Engineer: The target is an antitoxin from candidate division MSBL1, or possibly one domain of it: MSETVERGGEIRKDPNICDGAPVVEGTRTRVLDIVIAFEHEGLSPDEIVDRYPQLDLGDVHSALSYYYKNVEEIKEALRKKDELWAEK

The starting binder is an antibody Fv: VH: EVQLQQSGPELVKPGASVKISCKTSGYTFTNSNMYWVKQSLGKSLEWIGGNIVFIDFATYKQFFKGKATLTVDKSSSTAYMELRSLTSEDSAVYYCARSNRGHGGAMAFWGQGTSVTVSS VL: DIVMTQSQKFMSTSVGDRVSVTCKSSQNVRNFLAWYQQKPGQSPKALIYSISNRVSGVPDHFTGSGSGTDFTLTISNVQSADLAEYFCQQNTFFYSTFGGGTKLEIK

The predicted pose of the binder on its target:
Amino acid sequence: MSETVERGGEIRKDPNICDGAPVVEGTRTRVLDIVIAFEHEGLSPDEIVDRYPQLDLGDVHSALSYYYKNVEEIKEALRKKDELWAEK
Amino acid sequence: EVQLQQSGPELVKPGASVKISCKTSGYTFTNSNMYWVKQSLGKSLEWIGGNIVFIDFATYKQFFKGKATLTVDKSSSTAYMELRSLTSEDSAVYYCARSNRGHGGAMAFWGQGTSVTVSS
Amino acid sequence: DIVMTQSQKFMSTSVGDRVSVTCKSSQNVRNFLAWYQQKPGQSPKALIYSISNRVSGVPDHFTGSGSGTDFTLTISNVQSADLAEYFCQQNTFFYSTFGGGTKLEIK
């Protein structure tokens, strides 16, 4: 019973979820979505939790930790997203 | 106190380039993101783009891709915007502006503006 | 792109009046809506963020309201110092856009 409460807020890549982009485990929320909310939309971690009700604060901090540890991967994802947005 | 000090006015010929600086003080440069805004005489504000300063990543509104290049120099706490292939339509006042975290990206601190005049 | 429309380009009013500056977005911008004031010869100044929150130091006769796509900046008890142009701005997703501006003249 208590083992289900120990969800670690891990970041996972699964080819069947968001084309293998890093997501918060157990959700379809991409790390990239959290990065955009944090950096462009200027939300604090608490405000991101309010926007994404499927996430807790640990999940948001895990996504931000992944971002800071994988800056070049996230910059490439931002660049690709920017290109796709501009084409539409 | 937070200050954004922009470089002085530019009078340039068509086809030239200009590089505007925005030197910051009174805060940790990498803790906030920097944006650039164009205002032509008698016209609205146009969002050009911005830098995620910490990771040195620039985004641009589509219209300004190829026209503007946004860079940062963390060691001098200075943001730069280069405008290339200038035409009379680029004549405007250009602002740098900094957002506050927790304010939905609203820009609470602005530079004094840099006038760019492209003479024909 | 999300278009921000301020249909009133000019408004004329008197000291003590109440005015409403409107702004409409082409898409839902949630609460990522800000208002700016620009007095003649000055840089823009943020007034309101997140639809209705005043920036520190902004007088309480400026009030923001609205939701989704329809937003209003209300200036109650207009003062001569309120002579300015007012802009809305959306800041959601990947890019930001400004409204066309509304110039407020004080008789």
């Amino acid at each position: 019973m208590s083992e289900t409460v120990e969800r670690g807020g891990e970041i996972r890549k699964d080819p069947n979820i968001c084309d293998g982009a890093p997501v918060v485990e157990g959700t379809r929320t991409r790390v990239l979505d959290i990065v955009i909310a944090f950096e462009h939309e200027g939300l604090s971690p608490d405000e991101i939790v309010d926007r994404y009700p499927q996430l807790d604060l640990g999940d948001v901090h895990s996504a931000l930790s992944y971002y800071y540890k994988n800056v070049e991967e996230i910059k490439e994802a931002l660049r690709k997203k920017d290109e796709l947005w501009a084409e539409k | 106190e937070v200050q954004l000090q922009q470089s002085g006015p530019e009078l340039v010929k068509p086809g030239a380039s200009v590089k505007i600086s925005c030197k910051t003080s009174g805060y940790t440069f990498t803790n906030s993101n920097m944006y650039w805004v164009k205002q032509s005489l008698g016209k609205s504000l146009e969002w050009i783009g911005g830098n995620i300063v910490f990771i040195d990543f620039a985004t641009y509104k589509q219209f300004f891709k190829g026209k503007a290049t946004l860079t940062v120099d963390k060691s001098s706490s200075t943001a730069y915007m280069e405008l290339r292939s200038l035409t009379s339509e680029d004549s405007a006042v250009y602002y740098c502006a900094r957002s506050n975290r927790g304010h939905g990206g609203a820009m609470a601190f602005w530079g004094q503006g840099t006038s760019v005049t492209v003479s024909s | 792109d999300i278009v921000m429309t301020q249909s009133q380009k000019f408004m004329s009013t008197s000291v003590g009046d109440r005015v409403s500056v409107t702004c409409k977005s082409s898409q839902n911008v949630r609460n990522f809506l800000a208002w700016y004031q620009q007095k003649p010869g000055q840089s823009p100044k943020a007034l309101i963020y997140s639809i209705s929150n005043r920036v520190s130091g902004v007088p309480d006769h400026f009030t923001g309201s609205g939701s989704g796509t329809d937003f209003t900046l209300t200036i109650s008890n207009v003062q001569s110092a309120d002579l300015a142009e007012y802009f809305c701005q959306q800041n959601t997703f990947f890019y930001s856009t400004f409204g066309g501006g509304t110039k407020l003249e004080i008789k």

Where does it sit?

Analyst: On a mostly helical surface, around E39, H40 and E41 and from Y67 to W85. Structures and mutation effects alike are inferred from computation, not measured. Binder residues carry HC or LC for heavy or light chain, unprefixed residues are the target's, and numbering is sequential along each chain. Each mutant is compared with the parent sequence, the best design so far.

Engineer: Does the binder attach better after HC F to L at position 57, HC G to N at 104 and LC F to S at 93?

Analyst: No, it is predicted to attach less well. HC L57 still lies against K75, L78 and R79, and HC N104 only grazes the target. Small LC S93 gives up packing on W85 and a backbone hydrogen bond to E41, which may contribute.

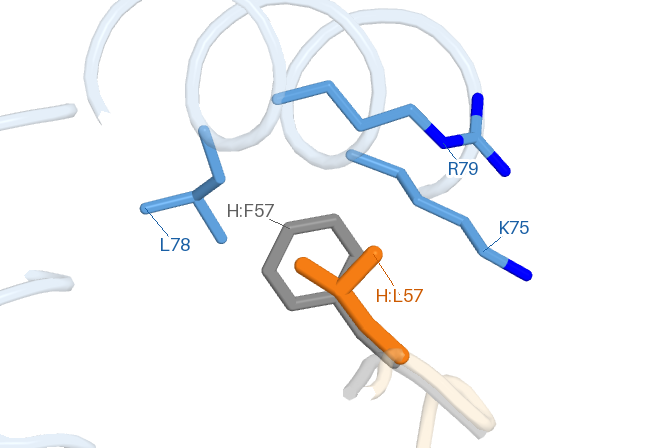
HC F to L at position 57, with the old side chain gray, the new one orange and target K75, L78 and R79 blue. Only one of the repeated predictions is pictured each time, with dashes for its possible hydrogen bonds; the discussion ignores those that don't recur across predictions.

Engineer: What happens with HC F to M at position 57, HC G to D at 105 and LC F to S at 94?

Analyst: Predicted binding gets much weaker. HC M57 keeps its neighbours, but LC S94 meets only H40, where phenylalanine covered I36, L78 and D82. HC D105 also puts an acid near E41. Both lost burial and repulsion could matter.

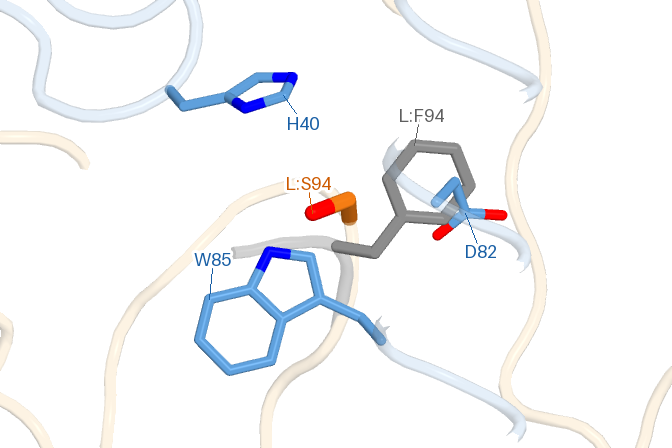
LC F to S at position 94 near target H40, D82 and W85, with the old binder laid onto the new pose.

Engineer: With HC I to S at position 52, D to G at 56 and F to Y at 57, is binding tightened or loosened?

Analyst: Loosened, by the prediction. HC S52 still meets E39, HC G56 stays peripheral, and HC Y57 shifts from K75 toward D82. HC N33 loses a hydrogen bond to E39, but other bonds form, so the cause is unclear.

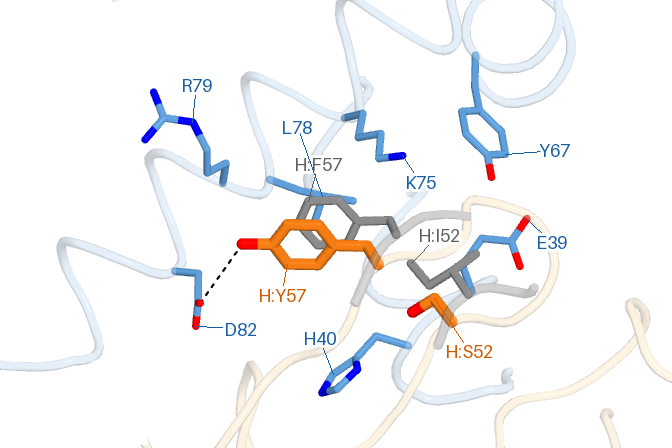
HC F to Y at position 57 and I to S at 52, with target E39, K75, L78, R79 and D82.

Engineer: Does HC F to L at position 57 alone improve attachment?

Analyst: No, modelled attachment is weaker. Leucine reaches the same K75, L78 and R79. A broad aromatic ring may cover their aliphatic portions better.

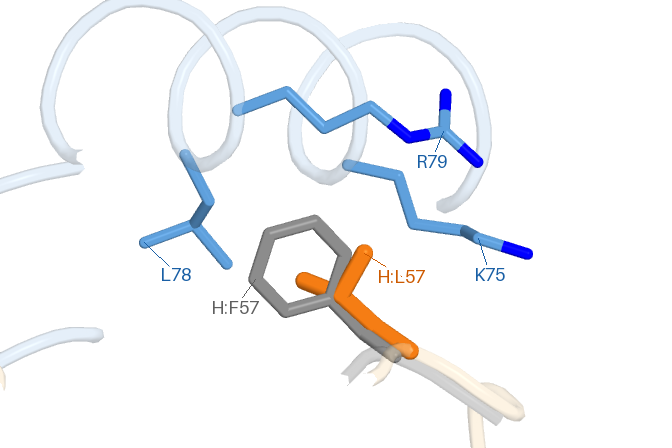
HC F to L at position 57, beside target K75, L78 and R79.

Engineer: What happens if we go with HC I to L at position 52?

Analyst: Binding is predicted to weaken. Either isomer rests on E39, but neighbouring contacts shift, with HC I55 gaining I74 and HC F57 losing K75. Side-chain branching may influence how this loop sits.

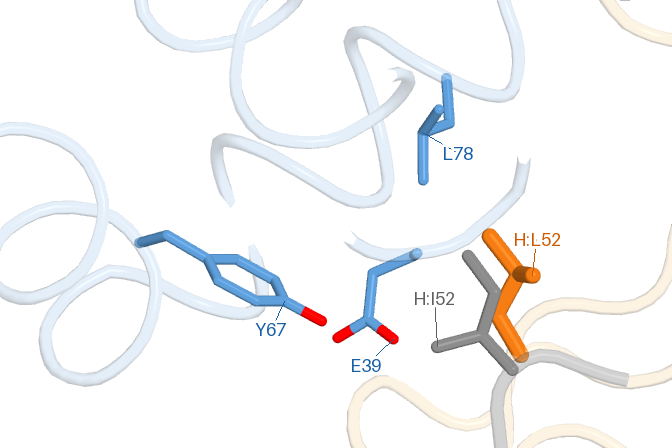
HC I to L at position 52, with target E39, Y67 and L78.

Engineer: Do HC G to F at position 102, LC T to S at 92 and LC Y to N at 95 tighten or loosen binding?

Analyst: They loosen it in the model. HC F102 trades a backbone bond with G42 for packing on S44, and LC S92 bonds to H40 instead of E41. The shorter LC N95 loses both D82 and W85. Their separate costs are unknown.

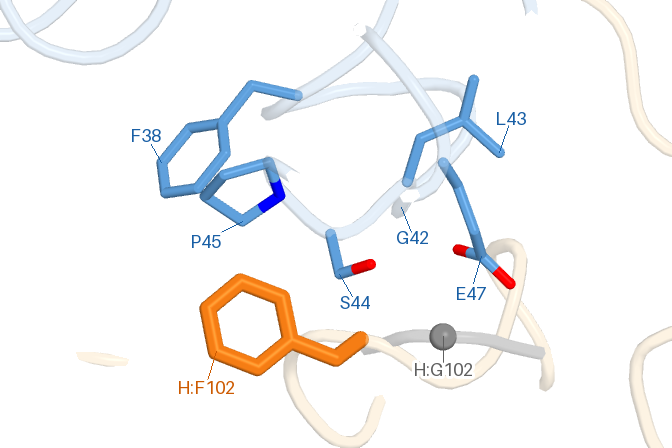
HC G to F at position 102, near target G42, L43, S44 and E47.

Engineer: Is attachment better after HC D to H at position 56?

Analyst: No, it is predicted to be about as before. Both residues merely brush K75, which suggests the charge here matters little. The starting design remains the parent sequence.

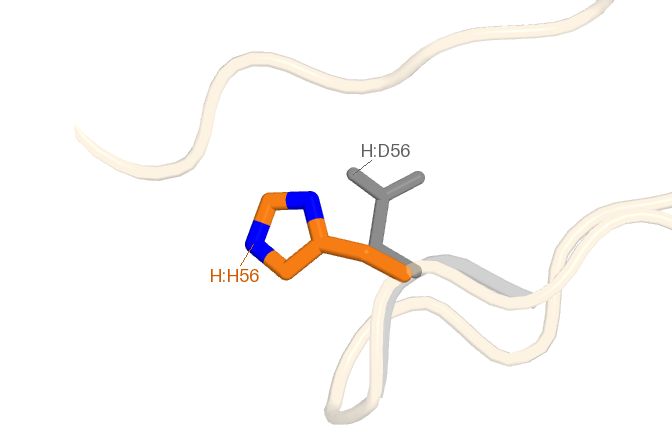
HC D to H at position 56, with no target residue close enough to draw.

Engineer: What comes of HC N to R at position 31, LC F to A at 32 and LC F to N at 93?

Analyst: Predicted binding improves, and this mutant becomes the parent sequence. HC 31 has no stable contact either way, and LC A32 gives up packing on E41 and L43. LC N93 keeps E41 and W85 and adds a backbone bond to H40, while HC Y35 gains a bond to H40 and HC G104 to E47. Removing bulky rings may let the loops settle, though no mutation is isolated.

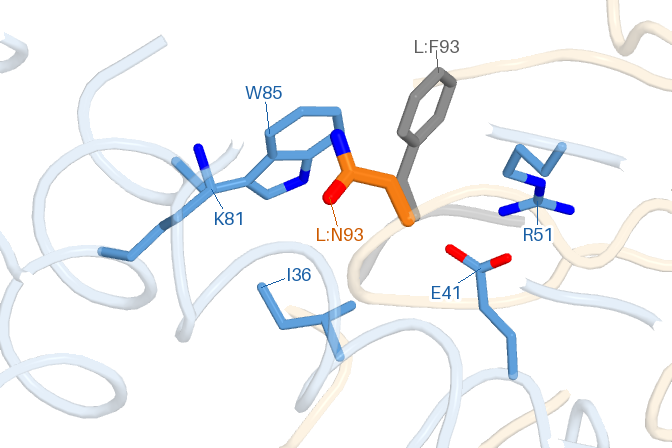
LC F to N at position 93, with target E41, R51 and W85.

Engineer: With HC I to E at position 55, D to E at 56 and G to Y at 105, is binding tighter or looser?

Analyst: Far looser, as computed, and the binder cannot be placed reliably, so the new contacts are unknown. HC I55 sat against Y67, V71 and K75, where burying a charge could be costly. Tyrosine may not fit where HC G105 approached the backbone of E41.

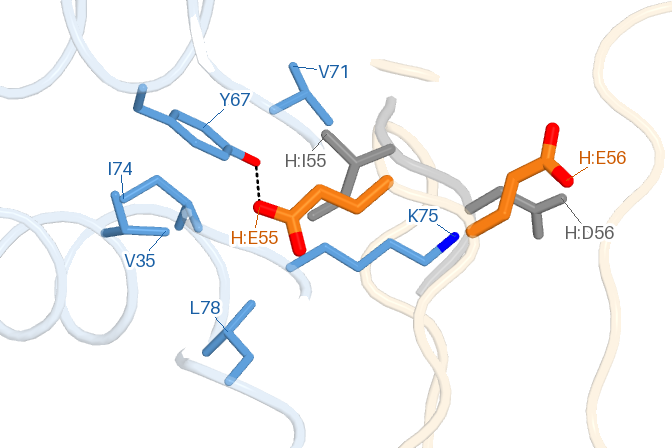
HC I to E at position 55 and D to E at 56, with target Y67, V71 and K75.

Engineer: Does it attach better with HC F to D at position 57, LC F to W at 94 and LC Y to T at 95?

Analyst: No, predicted attachment is much poorer. LC W94 stays against I36 and L78, but HC D57 loses the packing on L78 and R79, and LC T95 hardly reaches W85. Short polar side chains probably cover these surfaces poorly.

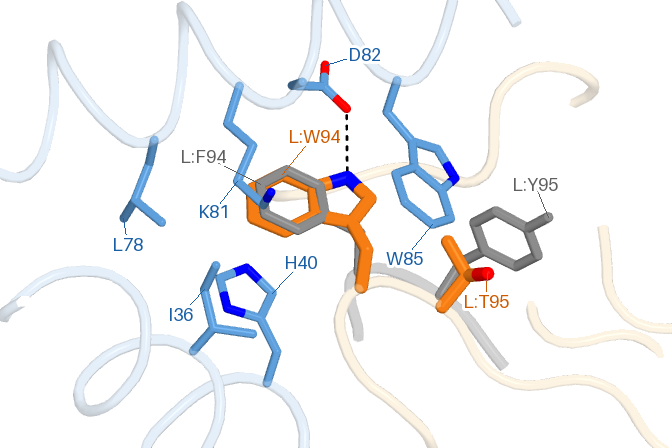
LC F to W at position 94 and Y to T at 95, with target I36, H40, L78 and W85.

Engineer: What does HC N to T at position 33 do?

Analyst: It improves predicted binding and joins the parent sequence. Threonine keeps the hydrogen bond to the backbone of E39, though here not to its side chain. HC Y35, F54 and R101 gain packing on H40, Y67 and S44 respectively, while two other hydrogen bonds disappear. The compact side chain may let its neighbours fit more closely.

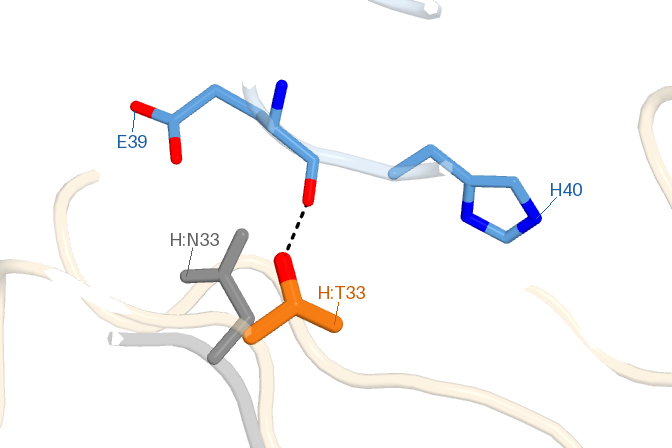
HC N to T at position 33, beside target E39 and H40.

Engineer: Is binding tightened or loosened by HC F to V at position 57, HC G to A at 102 and LC Y to N at 95?

Analyst: Loosened, the model suggests. HC V57 swaps R79 for K75, HC A102 loses the backbone bond to E47, as does HC H103, and LC N95 leaves W85. Even a methyl group might disturb that glycine-rich heavy-chain loop.

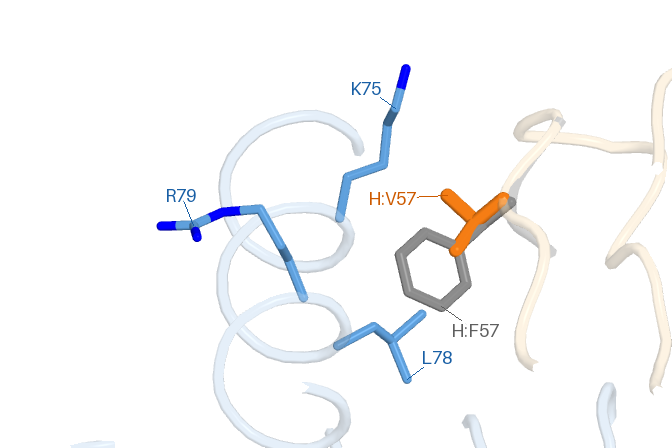
HC F to V at position 57, with target K75, L78 and R79.

Engineer: Do HC D to E at position 56, LC F to L at 94 and LC Y to G at 95 help it attach?

Analyst: No, predicted attachment is about the same, so the parent sequence stays. HC E56 remains marginal, and LC L94 preserves hydrophobic contact with I36 while reaching L78. Both light-chain positions lose W85, but LC G95 bonds to H40 through its backbone, perhaps compensating.

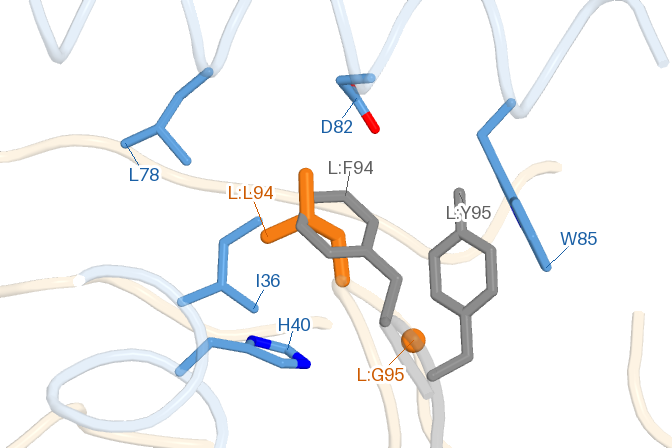
LC F to L at position 94 and Y to G at 95, with target I36, H40, L78 and W85.

Engineer: What happens with HC F to W at position 57?

Analyst: Computed binding is roughly unchanged, and phenylalanine stays. Tryptophan holds L78 and exchanges R79 for D82. Since leucine alone fared worse, an aromatic face seems useful here.

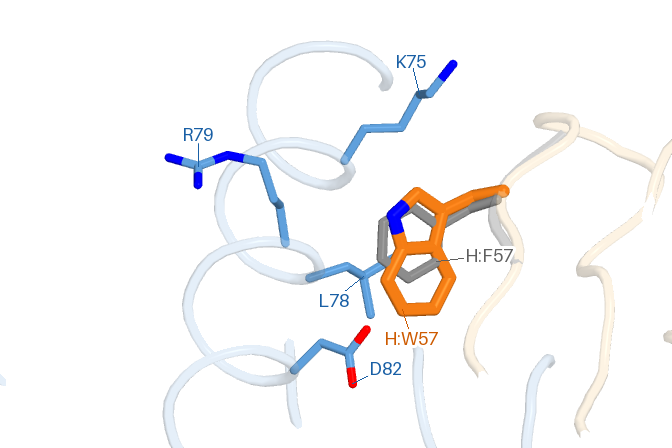
HC F to W at position 57, with target L78, R79 and D82.

Engineer: With HC F to L at position 54, HC T to F at 59 and LC T to S at 92, is binding tightened or loosened?

Analyst: Tightened, by the prediction, and all three enter the parent sequence. HC L54 keeps Y68 but releases Y67, and LC S92 stays at the fringe. HC F59 lies against H40 as threonine did, possibly offering the imidazole a broader surface. HC Y35 also gains a bond to the backbone of E39. The credit belongs to the set.

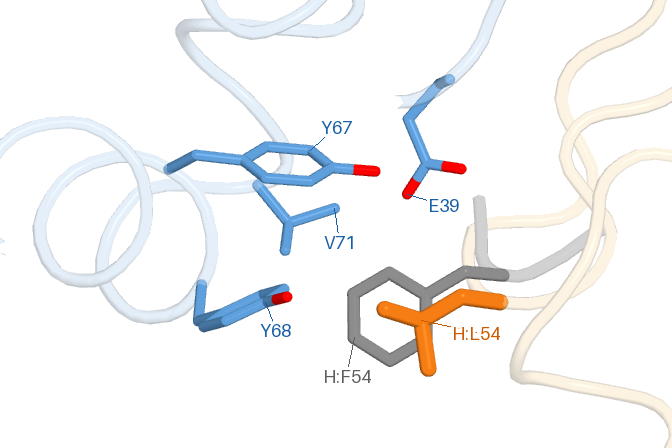
HC F to L at position 54, near target Y67, Y68 and V71.

Engineer: Does it attach better after HC T to G at position 33, LC R to Y at 30 and LC N to S at 91?

Analyst: No, it is expected to attach less well. LC Y30 removes a positive charge near R51, but also the contact. HC G33 loses the hydrogen bonds to E39, and LC S91 the bond to E41, which probably outweighs any relief from repulsion.

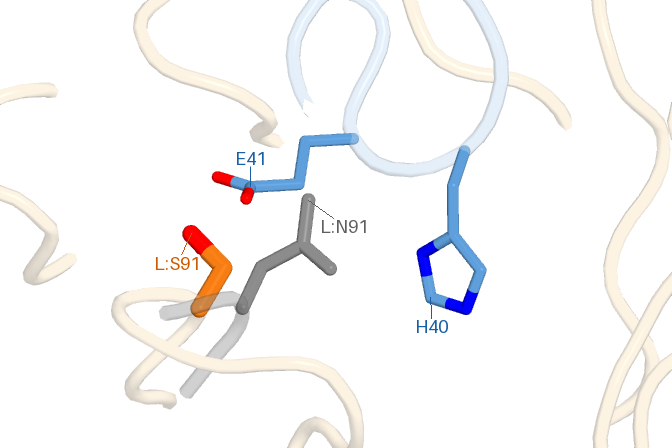
LC N to S at position 91, beside target H40 and E41.

Engineer: What follows from HC F to T at position 59, HC A to L at 106 and LC Y to P at 95?

Analyst: Modelled binding gets weaker. HC T59 adds a hydrogen bond to H40 but has no ring, and HC 106 stays out of steady contact. LC P95 loses D82 and W85, and proline may also constrain the loop.

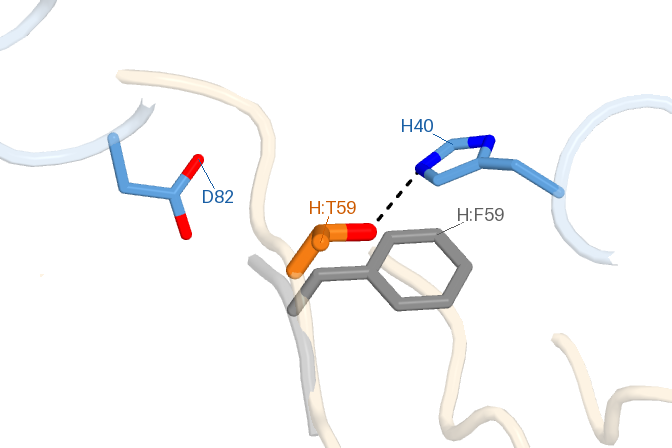
HC F to T at position 59, with target H40 and D82.

Engineer: Do HC I to Y at position 52, R to H at 101 and G to N at 104 tighten or loosen binding?

Analyst: They loosen it greatly in the prediction. HC Y52 adds contacts with H40 and L78, but HC H101, shorter and mostly neutral, loses the salt bridge to E39. HC N104 and G102 switch their backbone bonds from E47 to G42. Losing the hold on both acids is a plausible cause.

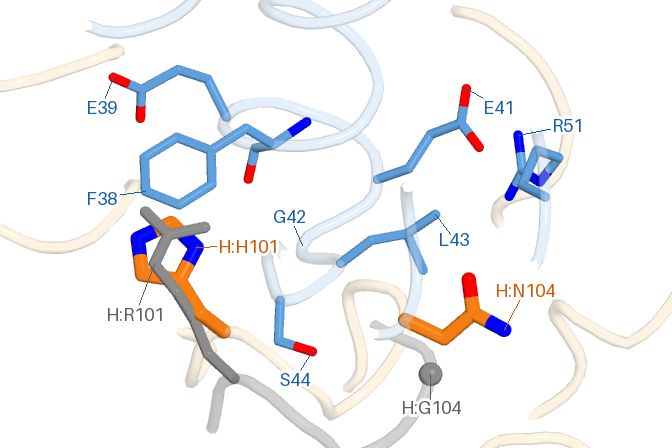
HC R to H at position 101 and G to N at 104, with target F38, E39, G42 and L43.

Engineer: Which design is best overall?

Analyst: The one carrying HC R31, T33, L54 and F59 with LC A32, S92 and N93: VH: EVQLQQSGPELVKPGASVKISCKTSGYTFTRSTMYWVKQSLGKSLEWIGGNIVLIDFAFYKQFFKGKATLTVDKSSSTAYMELRSLTSEDSAVYYCARSNRGHGGAMAFWGQGTSVTVSS VL: DIVMTQSQKFMSTSVGDRVSVTCKSSQNVRNALAWYQQKPGQSPKALIYSISNRVSGVPDHFTGSGSGTDFTLTISNVQSADLAEYFCQQNSNFYSTFGGGTKLEIK

It is predicted to bind far better than the start, with a confidently modelled interface.

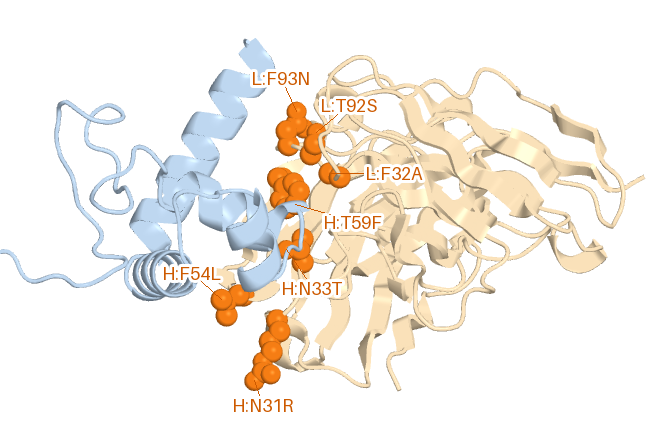
The whole final complex, with the target pale blue, the binder pale orange and side chains that differ from the start as orange spheres.

Engineer: What does this target want from a binder?

Analyst: The predictions favor a polar grip on its acidic stretch: threonine at HC 33 and arginine at HC 101 for E39, asparagine at LC 91 for E41, and glycines at HC 102 and 104 offering backbone bonds to E47. Around that, they favor hydrophobic cover, with HC Y35 and F59 on H40, isoleucines at HC 52 and 55, phenylalanine or tryptophan at HC 57 on L78, and phenylalanine or leucine at LC 94 on I36. Tyrosine at LC 95 suits W85, although glycine is tolerated in one combination, and LC 32 and 93 need no ring.

They disfavor acids at HC 55 and 57, larger residues in place of the HC 102 to 105 loop's glycines, and serine at LC 91 or 94. The preferences at HC 33, 52 and 57 have support from single mutations, while the rest are inferred from combined mutations or contacts alone.